# Reading an antibody interface, side chain by side chain

Our target is a DRBM domain-containing protein from Coniophora puteana, possibly just one domain of it: MAEKKLPLHQAQNTGMPNGQHNKMDLNNFLQSLPNGSLLKASGASWGMAEKGPDHDRIWRATLTIAGRTWHGEARTKRDAEDVAAAEALAALKNQ

Our starting binder is an antibody Fv: VH: QVQLQESGPGLVAPSQSLSITCTVSGFSLSSSIINWVRQPPGKGLEWLGMISSDGTAGYNSALKSRLSISKDNSKSQVFLKMNSLHTDDTARYYCARIEPMESTYWGQGTTVTVSS VL: DIVLTQSPASLSASVGETVTITCRASGNVIGYLAWYQQKQGKSPQLLVYYASTLADGVPSRFSGSGSGTQYSLKINSLQPDDFGSYYCQHLFDVQTFGGGTKLEIK

Here is the predicted structure of the unmutated complex.
Amino acid sequence: MAEKKLPLHQAQNTGMPNGQHNKMDLNNFLQSLPNGSLLKASGASWGMAEKGPDHDRIWRATLTIAGRTWHGEARTKRDAEDVAAAEALAALKNQ
Amino acid sequence: QVQLQESGPGLVAPSQSLSITCTVSGFSLSSSIINWVRQPPGKGLEWLGMISSDGTAGYNSALKSRLSISKDNSKSQVFLKMNSLHTDDTARYYCARIEPMESTYWGQGTTVTVSS
Amino acid sequence: DIVLTQSPASLSASVGETVTITCRASGNVIGYLAWYQQKQGKSPQLLVYYASTLADGVPSRFSGSGSGTQYSLKINSLQPDDFGSYYCQHLFDVQTFGGGTKLEIK
């Protein structure tokens, strides 16, 4: 089995805007929906897992909205979440 | 096992208000979304509104001025109130746990007849 | 609000036939579309969610498809137990149901 040395996502490699604010943008998008929206009512649920030894640690964020999931991996928890949020925004706004 | 059961008045006069109670079991209202749906005799399903886990309610735009949805988590009950009834509000009224991309659970419904 | 236009409103078909019911949305619902079956006198039952995922226990002769504003439910090899009404529902904006399709089996 091939070792899963993950390519680390950087904001400029996602094809999305610089990802420092994607989690906030996602939250703003969900809050802009009407109260009858199941996307808004479901909201965002986050999971986080650590991979690798402390000196080569990678974080995997899992984002769930209305039963769909997205993932992001990065060297920090914040960046991993921002990658997942960017993927979700692209899917929910532009499917 | 998940269950929902509606309880309503049966017969109501026009211009009065309708109150229906949905009693749930097998899950917690504090972590669930409950929807109200009605079906007039021989007609299709009409979404009325929903109440989210945090108590925020959303409504069908055409009926919003007449509807109120609330709940009591400790009693496992969800309440539907509809004001200013007309005879075309005659329908079977359902409460349902409708989750995106997951199983749904419906009550058996309760029939409400609006007649003088 | 996004409106769902379901067609046909009714149809008759024989056991063993294949039928297709369509649901057109007035705006993009990005795959948040469900299909329900309702037998006379019963509560609706979920058949398909997220456009194409079968609910647990639903026979594989049912299939959903579509994206954007165009969605379909296909029933292969109709069985006597399949007659009843079928509804689409979107879950993206405020929720709405299609007008329904009554399927009568000859």

Every structure and binding outcome you will meet here comes from computer prediction, with no laboratory measurement behind it. Binder residues carry H: for the heavy chain or L: for the light chain, and target residues have no prefix. Each chain is numbered sequentially, without an antibody numbering scheme.

Let's look at the site. A target loop, L33 to S37, leads into a helical stretch bearing L38, L39, A41 and S42. Nearby lie I65, A66, G67 and R68, and the end of the chain, A91 to Q95.

At the start, the heavy chain touches N35, G36, L38, A41, A66 and G67. The light chain reaches from P34 to Q95, with hydrogen bonds to S37 and R68. We will compare each mutant with the best design so far, which I'll call the current lead.

## L:L91R

Introduced into the starting design, L:L91R produces essentially no net change in predicted binding. This CDR-L3 leucine rests against the target's L38, and so does the arginine, although H:I33 loses touch with L38. Arginine's long hydrocarbon stem can plausibly stand in for leucine. We keep the original.

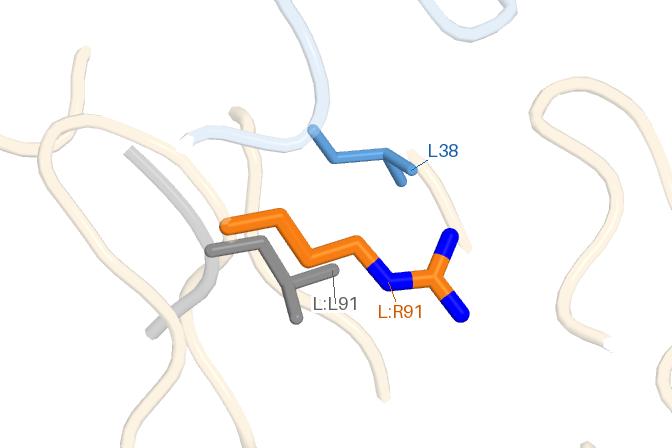
L:L91R beside target L38, with the old side chain in gray, the new one in orange and target residues in blue. Each close-up shows one of several predicted models, with close polar atoms joined by dashes; some don't hold up in repeat predictions, and the text doesn't count them.

## L:L91E

Predicted binding under L:L91E is impaired. Glutamate still meets L38, while H:M50 loses its contact with A41. Why should this charge fare worse than arginine's? Perhaps the shorter side chain holds it too close to the greasy leucine, where shedding water is costly. The current lead stands.

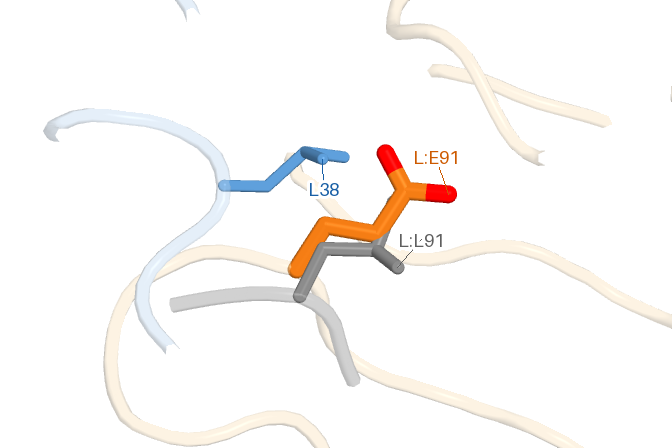
L:L91E beside target L38.

## L:I30Q, L:Y32Q, L:Y50D and L:F92Q

Together, L:I30Q, L:Y32Q, L:Y50D and L:F92Q yield a binder predicted to grip the target far less firmly. In the current lead, these positions span all three light-chain CDRs and cover L39, A66, R68, L92 and Q95. The mutant cannot be placed reliably, so we have no new contacts to read. Making so much hydrophobic surface polar is a likely cause, but we cannot blame any one change. We discard the set.

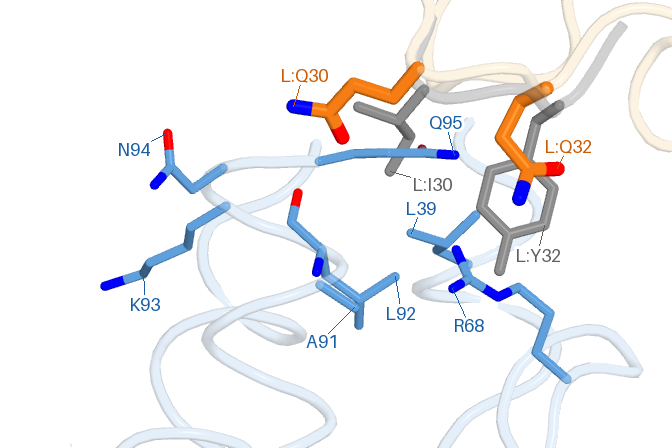
L:Y32Q and L:I30Q, laid onto the earlier design's pose, near target L39, R68 and A91 to Q95.

## H:P100R, H:M101L, L:I30L and L:Y32R

Introduced into the current lead, H:P100R, H:M101L, L:I30L and L:Y32R produce a large predicted loss in binding. The original CDR-H3 pair covers L38, A66 and G67, and the CDR-L1 pair lies along L39, R68 and L92. Again, the mutant's position on the target is uncertain. An arginine at L:32 could repel R68, but that is only a guess, and the set is dropped.

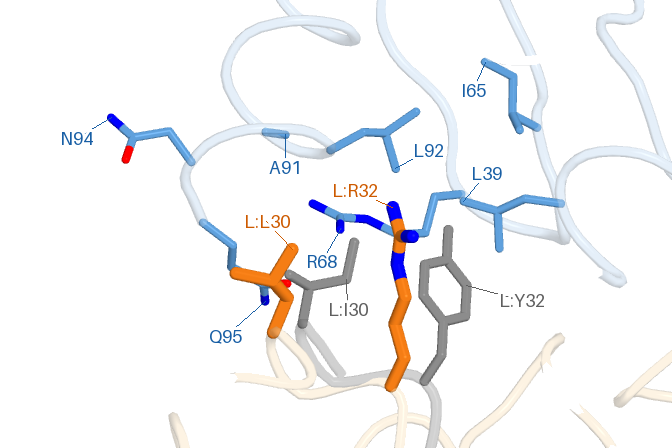
L:Y32R and L:I30L, laid onto the earlier design's pose, near target L39, I65, R68 and L92.

## L:Y32N

With L:Y32N alone, binding is predicted to be impaired. The tyrosine lies against L39, A66 and R68, whereas asparagine offers only a hydrogen bond to R68. Around it, L:I30 leaves L92, L:Y50 shifts its hydrogen bond from R68 to the A66 backbone, and H:S52 meets A41. The new polar contact apparently cannot pay for the lost ring, so tyrosine stays.

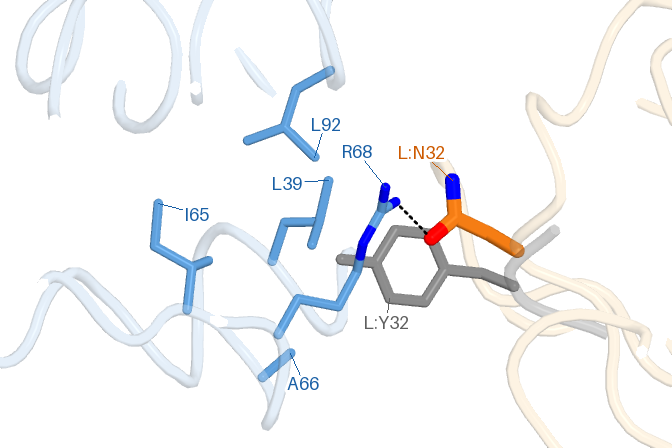
L:Y32N among target L39, I65, A66, R68 and L92.

## H:P100L, L:Y32E, L:Y50A and L:F92Y

Combining H:P100L, L:Y32E, L:Y50A and L:F92Y yields a binder expected to grip about as firmly as the current lead. The glutamate keeps contact with L39 and forms a salt bridge with R68. L:Y92 adds contact with L33, and the L:I30 backbone bonds to R68.

On the other side of the ledger, L:A50 cannot make tyrosine's hydrogen bond, H:L100 misses A66, and H:I33 leaves L38. Gains and losses may simply cancel, and we carry none of these changes forward.

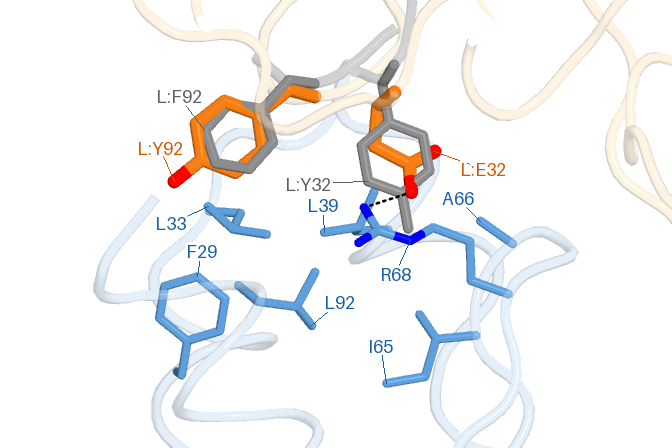
L:F92Y and L:Y32E with target F29, L33, L39, A66 and R68.

## H:P100I

On its own, H:P100I produces no real change in modelled binding. Isoleucine touches L38 and A66 just as proline does, while H:M50 slips off A41. That suggests proline's rigid ring is dispensable here, but with nothing gained, we leave it in place.

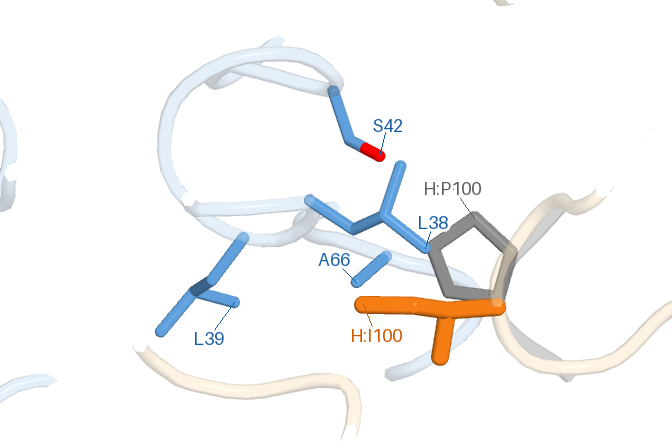
H:P100I near target L38, L39, S42 and A66.

## L:Y32F

Under L:Y32F, predicted binding is improved. We have removed just a hydroxyl group. The ring still lies against L39 and R68, though no longer A66, and the L:I30 backbone gains a hydrogen bond to R68. The hydroxyl had no bond to the target, so removing it may spare the cost of burying a polar group. This mutant becomes the current lead.

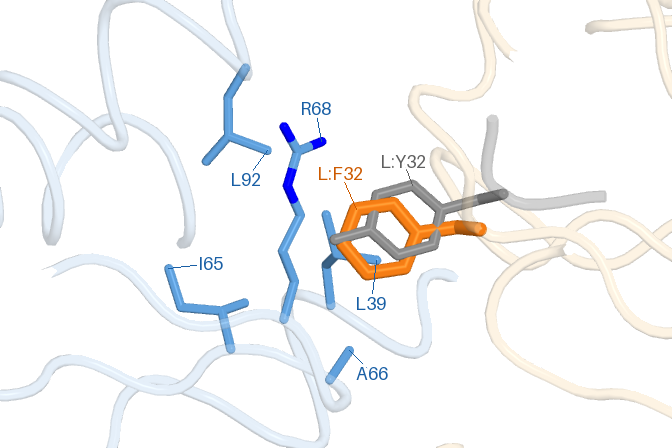
L:Y32F among target L39, I65, A66, R68 and L92.

## H:S53K, H:S103I, L:I30F and L:D93G

The set H:S53K, H:S103I, L:I30F and L:D93G yields a binder predicted to hold the target more firmly. The heavy-chain changes show little: H:K53 only grazes S42, and H:103 makes no lasting contact before or after. In CDR-L1, L:F30 keeps the backbone bond to R68 and the contact with L92, and now reaches K93.

Now look at CDR-L3. L:G93 gives up aspartate's contact with P34 and bonds to S37, backbone to backbone. L:L91 does likewise with L38, L:Q95 bonds to the G36 backbone, and L:F92 reaches L33. Glycine's flexibility may let the two loops settle together, though we cannot divide up the credit. All four changes enter the current lead.

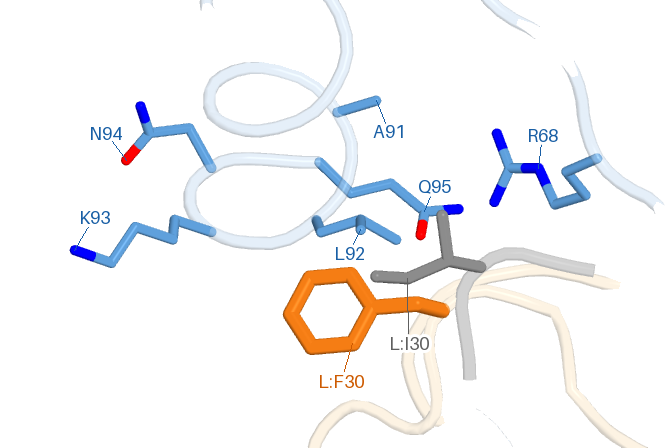
L:I30F beside target R68 and A91 to Q95.

## H:P100D

Introduced into the current lead, H:P100D leaves predicted binding about where it was. By now the proline only brushes L38, A66 and G67. Aspartate rests on G67, and its neighbor H:M101 picks up L38. Since even a charge is tolerated, this position probably contributes little. We keep proline.

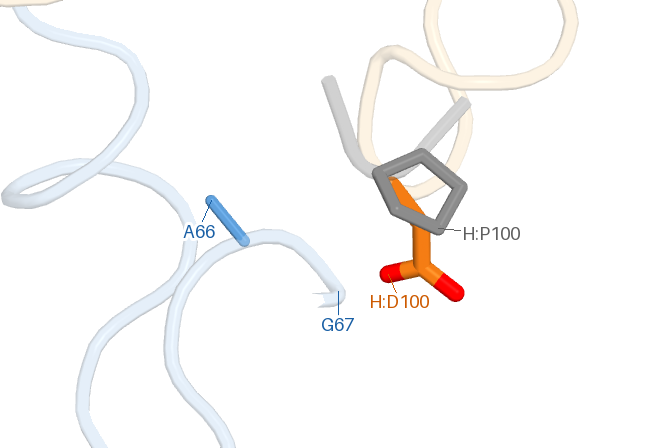
H:P100D beside target A66 and G67.

## H:I98P

Modelled binding under H:I98P is roughly preserved. Both residues at this CDR-H3 position offer L38 a nonpolar surface. H:I33 gains L38 and S42, and H:E99 bonds to S42, but H:T56 leaves N35 and L:G93 loses its bond to S37. It looks like an even trade, and isoleucine stays.

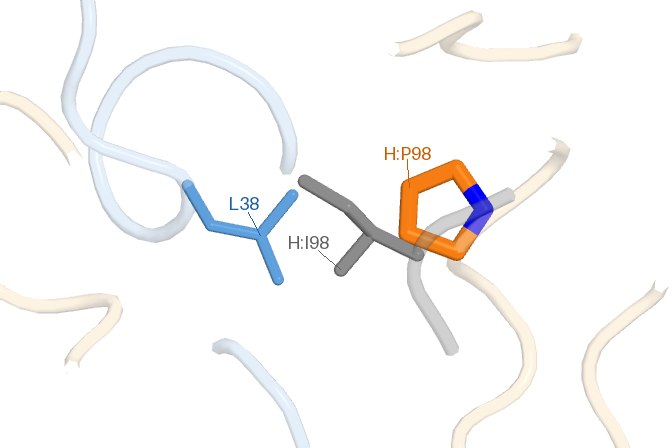
H:I98P beside target L38.

## H:M101W, L:N28S, L:Y50D and L:F92W

With H:M101W, L:N28S, L:Y50D and L:F92W, the binder is expected to grip less firmly than the current lead. H:W101 adds A66 to methionine's contact with G67, and L:28 skims Q95 either way. L:D50 replaces tyrosine's packing and hydrogen bond with a salt bridge to R68, which also bonds to the L:G31 backbone.

L:W92 keeps F29 and L39 but loses L33 and the backbone bond to S37. The bulkier ring may displace CDR-L3, or the missing ring at L:50 may matter more. Either way, we set this mutant aside.

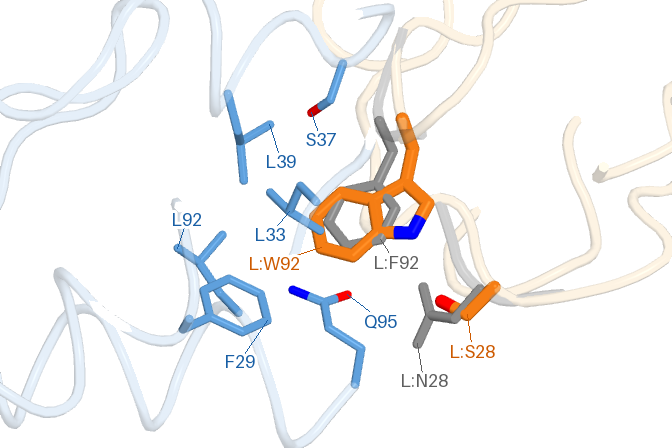
L:F92W and L:N28S with target F29, L33, S37, L39 and Q95.

## L:Y50H

Introduced into the current lead, L:Y50H produces a predicted gain in binding. In CDR-L2, tyrosine leans on R68 and hydrogen-bonds to it. Histidine keeps the packing, adds G67, and bonds to the A66 backbone instead. The smaller ring seems to fit this turn well, supplying both a flat face and a polar nitrogen. We adopt it as the current lead.

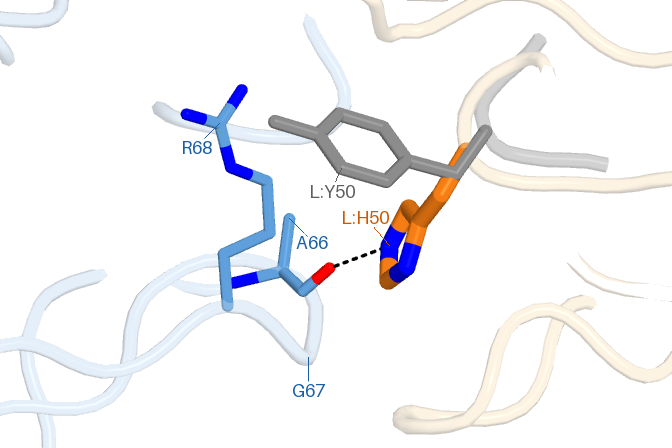
L:Y50H beside target A66, G67 and R68.

## L:F32L

Binding under L:F32L is predicted to be impaired. In the current lead, phenylalanine spans L39, A66, R68 and L92, while leucine reaches only L39. So being hydrophobic appears insufficient here, and the ring's breadth probably counts too. Phenylalanine stays.

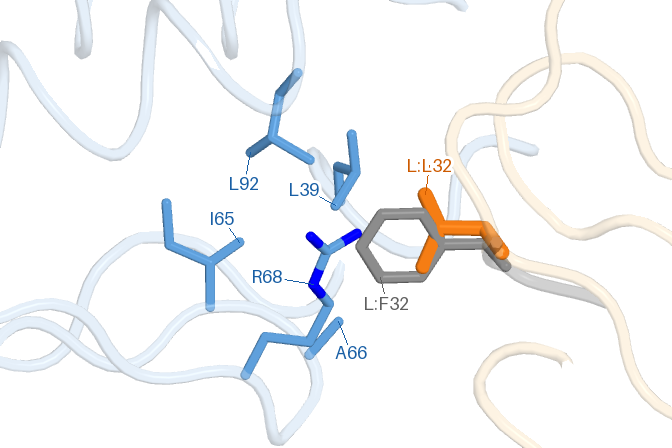
L:F32L among target L39, I65, A66, R68 and L92.

## H:E102S, L:F92M, L:G93F and L:V94Y

Making H:E102S, L:F92M, L:G93F and L:V94Y yields a binder with a weaker predicted grip than the current lead. H:S102 just grazes L38, where glutamate had no steady contact. L:M92 loses L33, but L:F93 picks it up, and both keep their bonds to S37. L:Y94 sits on P34 as valine did. Elsewhere, the H:A57 backbone loses its bond to N35. Such modest shifts do not clearly explain the result, and the current lead stands.

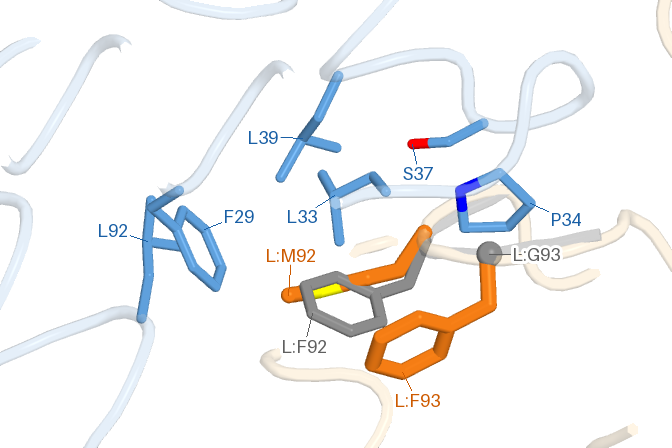
L:F92M and L:G93F with target F29, L33, P34, S37 and L39.

## H:I98K, L:F32Y, L:G93T and L:V94Y

Introduced into the current lead, H:I98K, L:F32Y, L:G93T and L:V94Y produce a large loss in computed binding. Yet the contacts largely survive. H:K98 still meets L38, L:Y32 keeps the ring's partners and adds a bond to the I65 backbone, and L:T93 retains S37 while joining L:Y94 on P34. The H:A57 bond to N35 disappears again.

The contacts alone cannot account for so large a drop. Burying lysine's charge beside L38, restoring the hydroxyl at L:32 or crowding CDR-L3 could each contribute. We keep none of these changes.

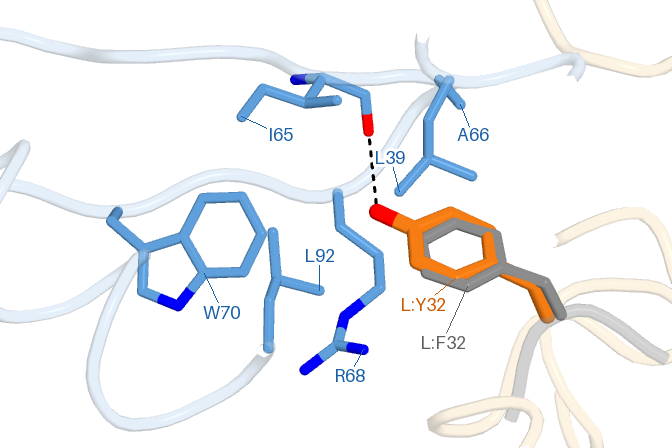
L:F32Y among target L39, I65, A66, R68, W70 and L92.

## What this target wants

Our best design carries H:S53K, H:S103I, L:I30F, L:Y32F, L:Y50H and L:D93G. It is predicted to bind far better than the starting antibody, with a confidently modelled interface.

Here is its sequence: VH: QVQLQESGPGLVAPSQSLSITCTVSGFSLSSSIINWVRQPPGKGLEWLGMISKDGTAGYNSALKSRLSISKDNSKSQVFLKMNSLHTDDTARYYCARIEPMEITYWGQGTTVTVSS VL: DIVLTQSPASLSASVGETVTITCRASGNVFGFLAWYQQKQGKSPQLLVYHASTLADGVPSRFSGSGSGTQYSLKINSLQPDDFGSYYCQHLFGVQTFGGGTKLEIK

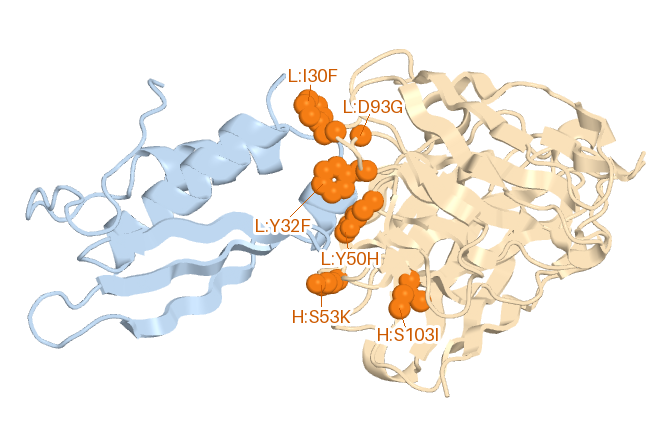
The whole final complex, with the target in pale blue, the binder in pale orange and the side chains that differ from the start as orange spheres.

So what do the predictions favor? The clearest preferences are in the light chain. They favor phenylalanine at L:32, spanning L39, A66, R68 and L92, and histidine at L:50, bonding to the A66 backbone. With less certainty, since these changes arrive in a group, they favor phenylalanine at L:30 against L92 and K93, and glycine at L:93.

They also favor keeping CDR-L3 close along G36 to L38, held by hydrogen bonds to the target's backbone, with leucine at L:91 on L38 and phenylalanine at L:92 against F29, L33 and L39. The heavy chain supplies mostly nonpolar support: H:I33, H:W47 and H:M50 cover G36 and A41, and H:I98 covers L38. H:100 accepts varied side chains.

The predictions discourage glutamate at L:91, asparagine or leucine at L:32, and making the light chain's hydrophobic face polar all at once. Mutants with larger residues at both L:93 and L:94 also fare worse, though other changes accompany them. And neither mutant with a salt bridge to R68 comes out ahead, so the modelled preference around that arginine is for well-fitted rings and backbone hydrogen bonds.